Binder mutations at the interface with a 20 kDa Bacillus thuringiensis protein

The target is the uncharacterized 20 kDa protein of the cryB1 5' region of Bacillus thuringiensis subsp. kurstaki. Its site consists of several strands and adjoining loops, where polar and hydrophobic side chains lie together.

Target sequence: MKVEGGESMHESEEGRDVPNGITKHKHHIPFQCIVSLPSGFQIEKPNDLKLVYDVSHLSMTKDTCKKRIEIDECGQVEIDLQVLKIKGVLSFIGNFSIEPIVCENMYTTVDRNPSISLSFQDTVYVDHILKYSVQQLPHYVIDGDHIQVRELQIKLMKENPQSAQISGLFCFVYE

Starting minibinder, 65 residues: NVYEPGTDTHLVPLKTPSGKIEYYNVNFDIKDKDIKSFYLDGKKIKEEDVPPEILSRVKKLKKLL

All structures and binding outcomes here are computed rather than measured. Initially, the binder's first strand pairs with the backbone of target S115, S117 and S119 through T9 and L11. Binder Y23, on the second strand, reaches target S36 to P38, while the binder's helix lies across target V52 and I93. Each candidate mutates the template, the best design so far.

Candidate 1. The binding call for H10N is a predicted gain. Asparagine keeps this first-strand position's hydrogen bond to target N95 but gives up packing against target S117, and binder T9 leaves target I116. These losses do not explain the improvement. H10N is carried forward.

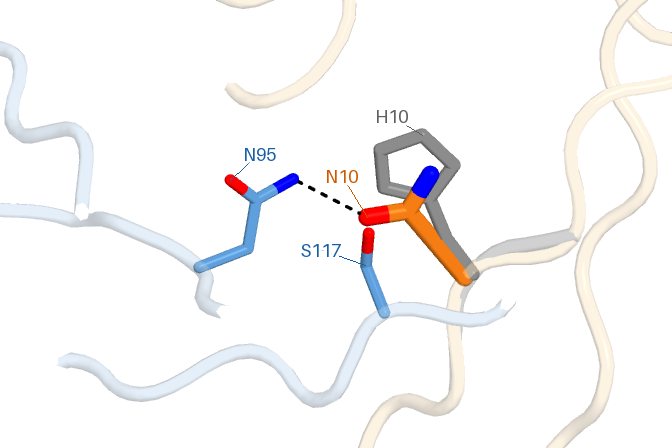
H10N beside target N95 and S117, with the old side chain gray, the new one orange and target residues blue. These views use one predicted model apiece and draw its polar contacts as dashes; the description keeps to bonds found in a majority of the models.

Candidate 2. The short version for N10Q, R57Q and L61I: slightly better predicted binding. The longer Q10 still bonds to target N95, restores packing against target S117 and hydrogen-bonds to its backbone. On the helix, Q57 and I61 retain their predecessors' partners around target I93. Glutamine's reach at position 10 may help, though it is not isolated. All three mutations enter the template.

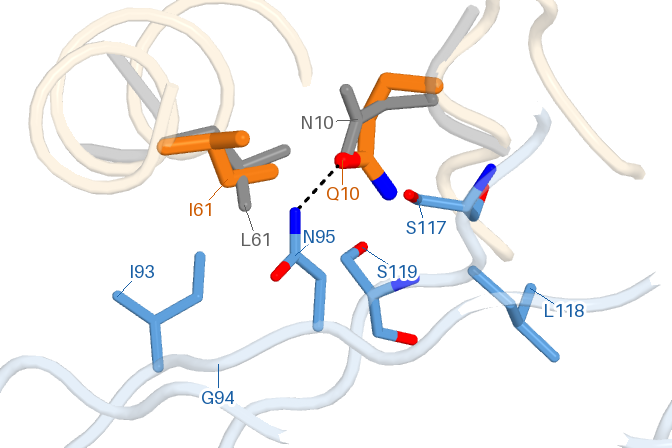
L61I and N10Q with target I93, N95, S117 and S119.

Candidate 3. For the D8L variant, predicted affinity falls relative to the template. On the first strand, D8 forms a salt bridge with target R112 and rests against target S115. Leucine instead meets the hydrophobic target residues F41, I98 and I116 in a different pose, suggesting that it draws the binder into a less favorable arrangement.

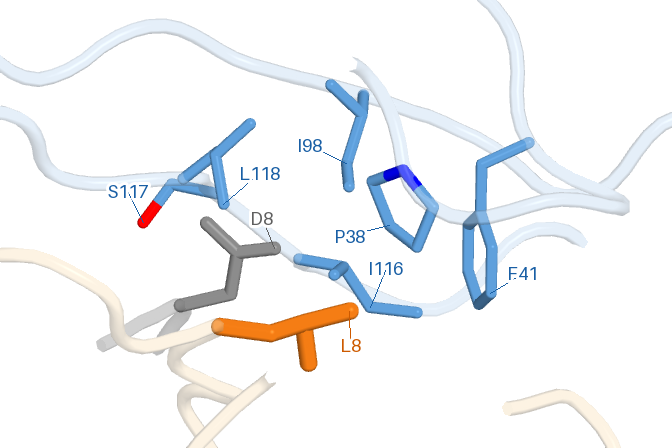
D8L with target F41, I98 and I116, the old binder superimposed on the new pose.

Candidate 4. The computed call for Q57M is a loss. Methionine keeps this helix position's contacts with target I93 and Q121 and adds target S119 and F120, but binder Q10 loses its bond to the target S117 backbone. Broader helix packing may come at the strand's expense.

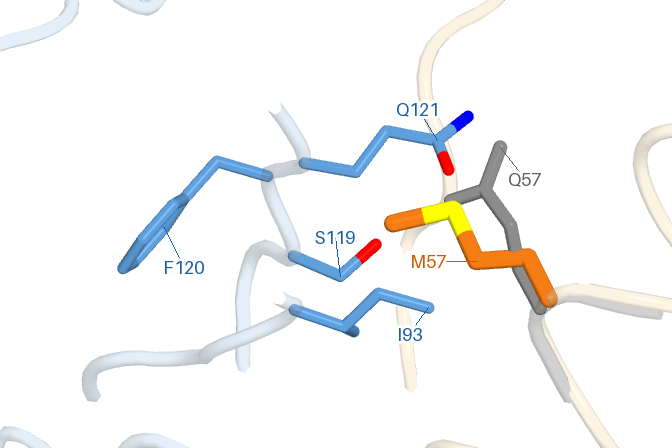
Q57M with target I93, S119, F120 and Q121.

Candidate 5. In short, Y23V, I30Y and L64V are expected to bind far worse. In the template, Y23 bonds to the backbone of target S36 and L37, loop residue I30 touches target R112, and L64 nestles among target K50, L51, V52, G94 and N95. The variant cannot be placed reliably, so its contacts are unknown. Valine lacks tyrosine's hydroxyl and leucine's reach, which plausibly weakens both anchors, but no mutation can be blamed alone.

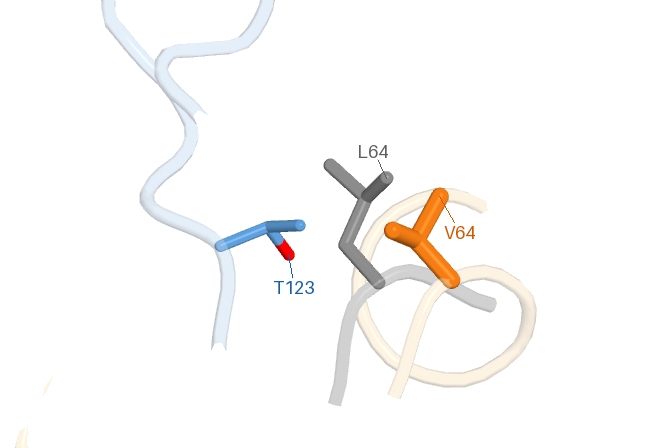
L64V with target T123, the old binder superimposed on the new pose.

Candidate 6. With D8E, I30K and Q57K, modelled affinity stays about level. Binder positions 8 and 30 both release target R112, K57 keeps glutamine's partners, and Q10 loses hold of target S117. The salt bridge appears dispensable, although the mutations could offset one another. The template is unchanged.

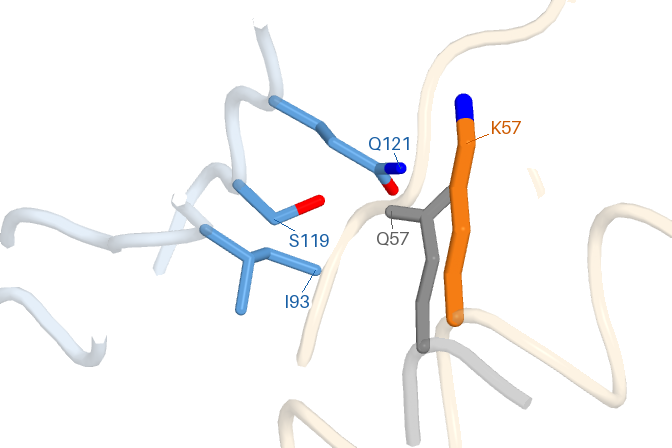
Q57K with target I93, S119 and Q121.

Candidate 7. The binding call for D8K, V12Q and Q57Y is a large predicted loss. K8 trades the salt bridge for hydrogen bonds to target S115 and S117, Q12 on the same strand bonds to target S119, and Y57 bonds to target Q121. Meanwhile, binder Q10 and Y23 lose bonds to the backbone of target S117 and L37, respectively. The new bonds apparently do not repay the disruption.

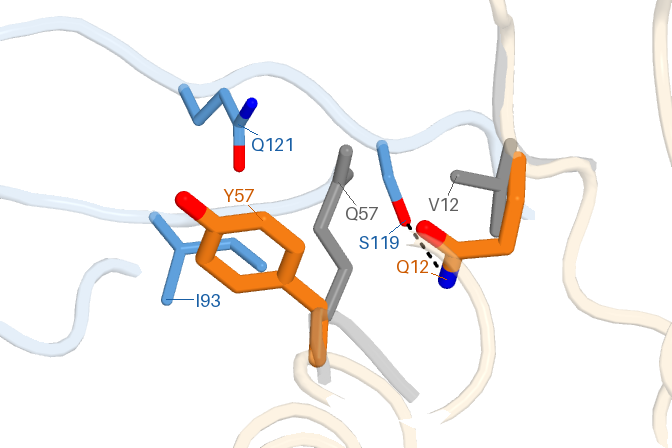
Q57Y and V12Q with target I93, S119 and Q121.

Candidate 8. The short version for D8E: likely no change in predicted binding. Glutamate keeps the charge but loses the bridge to target R112 and only grazes target S115. This isolated change suggests that the bridge contributes little, as is common for charge pairs exposed to water. The template keeps D8.

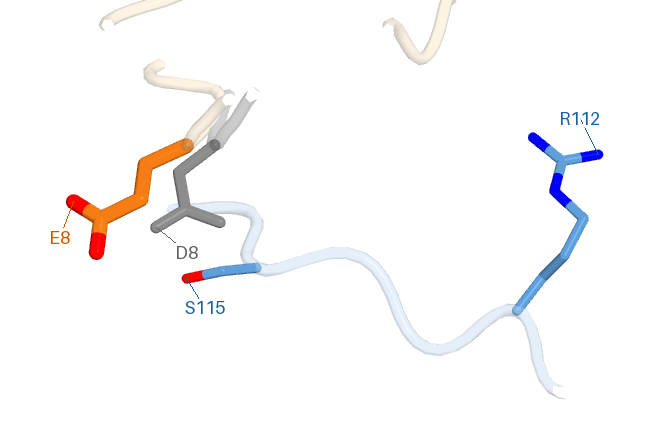
D8E with target R112 and S115.

Candidate 9. For the N1W, L11W and I61H variant, expected affinity falls. Terminal W1 adds target M106 and I116, and W11 adds target P38 and F41 while preserving strand pairing. However, H61 loses target I93, and binder Q10 disengages from target S117. Either bulk on the strand or polarity on the helix could be responsible.

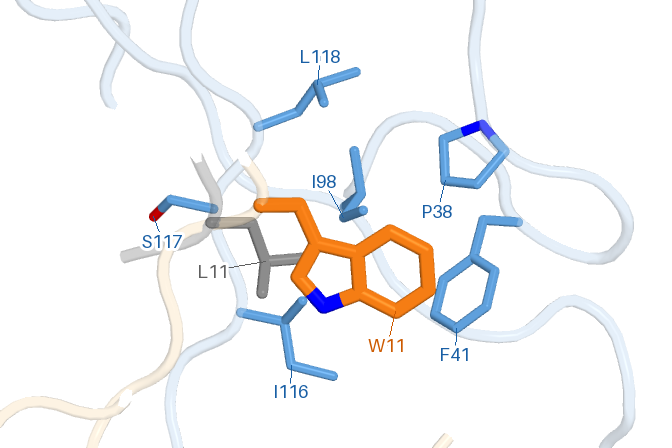
L11W with target P38, F41, I116 and L118.

Candidate 10. The computed call for T9V, Q10H and I61L is essentially no change. V9 and L61 reproduce the old contacts, as suits conservative replacements. H10 retains the bond to target N95, though not the one to the target S117 backbone. None is carried forward.

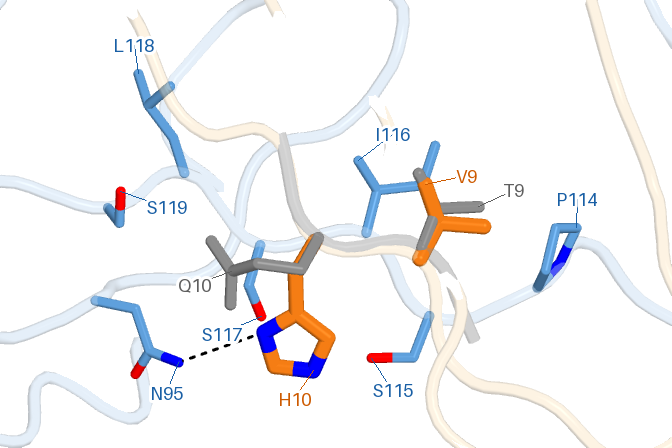
T9V and Q10H with target N95, S115, I116 and S117.

Candidate 11. In brief, Q57F is predicted to bind worse. Like methionine, phenylalanine extends to target S119 and F120, while binder Q10 loses its bond to the target S117 backbone. Binder K60 also leaves target I93. Both single mutations suggest that large hydrophobic groups at position 57 unsettle the interface.

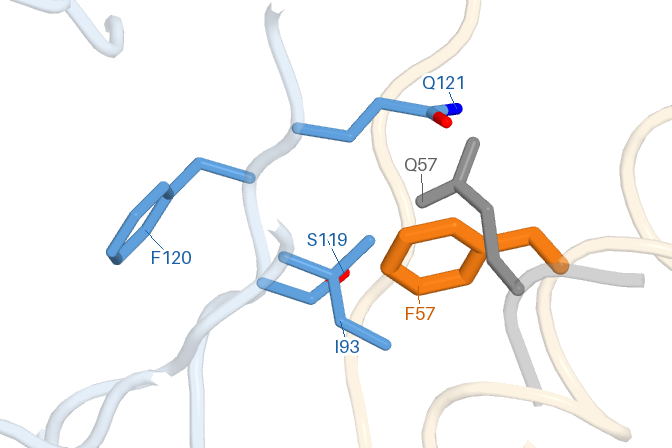
Q57F with target I93, S119, F120 and Q121.

Candidate 12. With T9I, I30K and I35V, predicted affinity rises slightly. I9 maintains strand pairing and contact with target I116. In the binder's loop, K30 leaves target R112 and only brushes target N113, while position 35 still has no lasting partner. Isoleucine may suit its hydrophobic neighbor better than threonine does, but the contacts do not establish a cause. All three mutations join the template.

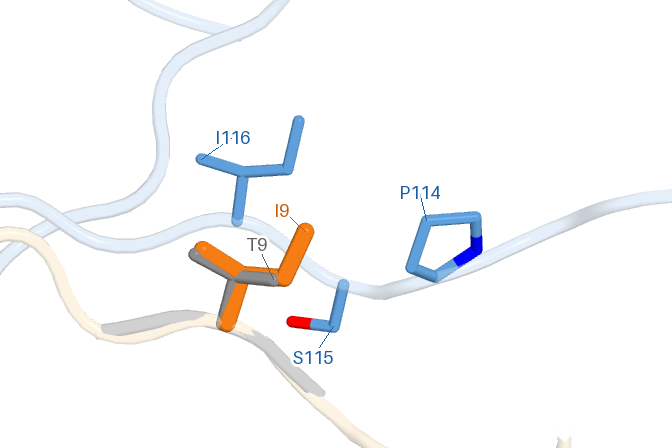
T9I with target P114, S115 and I116.

Candidate 13. The binding call for Q10F, I21T and I61L is a predicted loss. F10 lies against target N95 and S117, but its ring cannot supply glutamine's hydrogen bonds. T21, on the second strand, loses only a marginal contact with target S36, and L61 keeps the same partners. The missing bonds seem the likeliest cause.

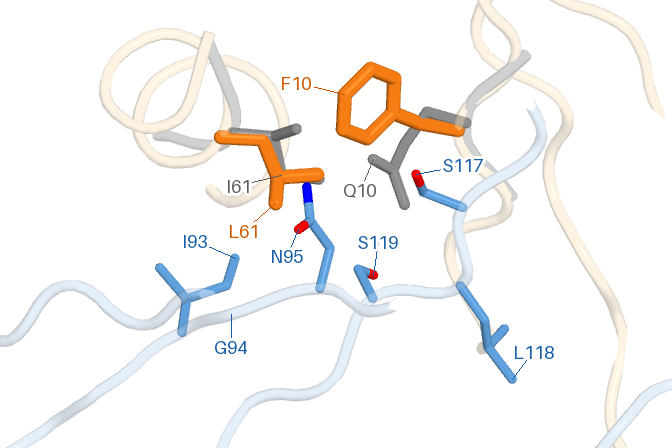
Q10F and I61L with target I93, N95, S117 and S119.

Candidate 14. The short version for Q10F, L11I and F28Y: slightly worse expected binding. F10 again forfeits glutamine's bonds, I11 stays paired but loses target I116, and second-strand Y28 has no consistent contact. Binder Q57 and I61 also leave target I93. New contacts from binder Y3 and Y23 may soften these losses.

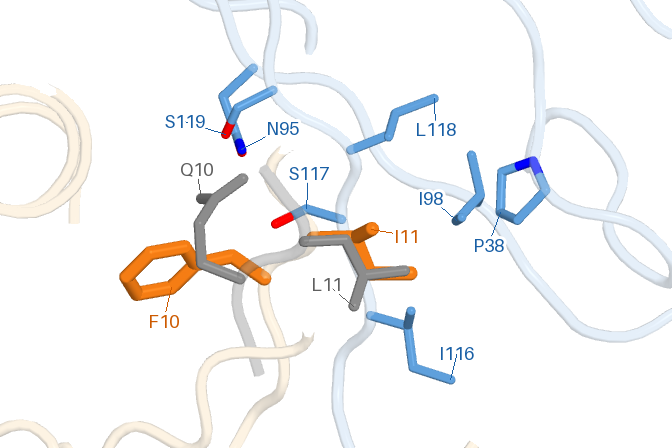
L11I and Q10F with target N95, I116, S117 and L118.

Candidate 15. For the D8K, Q10D and K60M variant, computed affinity stays about level. K8 bonds to target S115 and now S117, while D10 keeps target N95 and switches its other bond from target S117 to S119. On the helix, M60 adds target V52, but I61 loses target I93 and S119. Gains and losses may cancel, and the template stands.

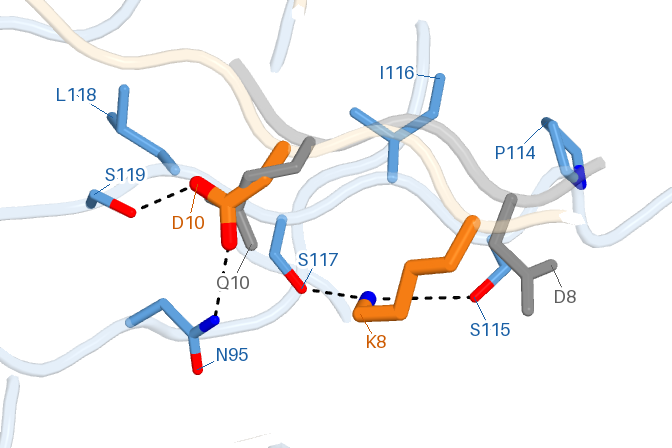
Q10D and D8K with target N95, S115, S117 and S119.

Candidate 16. The modelled call for L11F, P13Q and L64F is a loss. F11 reaches further, to target P38, F41 and I98. Q13 exchanges proline's packing against target L118 for bonds to the backbone of target S36 and S119, and F64 swaps target G94 for I93. The larger side chains may fit less well, but their effects cannot be separated.

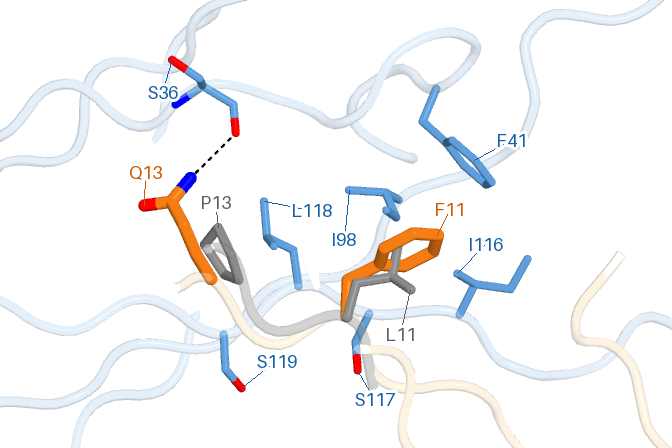
L11F and P13Q with target S36, F41, I98, L118 and S119.

The best design is candidate 12, which is predicted to bind far better than the start and has a confidently modelled interface. Its net mutations are T9I, H10Q, I30K, I35V, R57Q and L61I.

Final sequence: NVYEPGTDIQLVPLKTPSGKIEYYNVNFDKKDKDVKSFYLDGKKIKEEDVPPEILSQVKKIKKLL

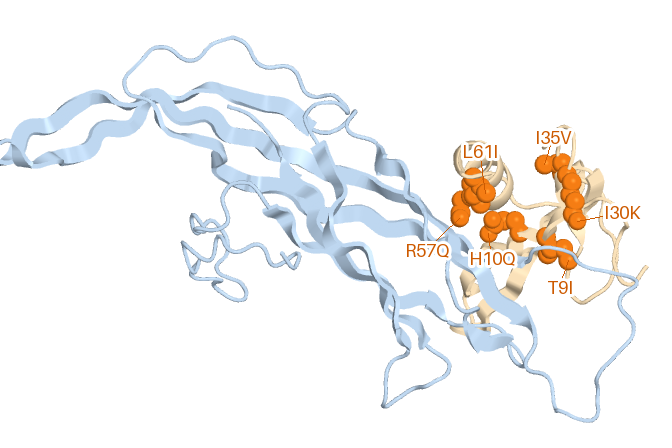
The final complex, with the target pale blue, the binder pale orange and side chains that differ from the start as orange spheres.

The predictions favor a binder strand paired with target S115 to S119, with aliphatic residues at 9 and 11 and proline at 13 covering target I116 and L118. Binder position 10 is best served by a hydrogen-bonding partner for target N95, such as glutamine, while position 8 tolerates aspartate, glutamate and, in one combination, lysine. The favored helix presents a polar residue at 57 and isoleucine or leucine at 61 to target I93. Binder Y23 and L64 appear worth preserving, although they are changed only alongside other positions. The predictions disfavor leucine at 8, large hydrophobic residues at 57 and, on evidence from combined mutations, phenylalanine at 10 or aromatic bulk at 11, even where these add contacts.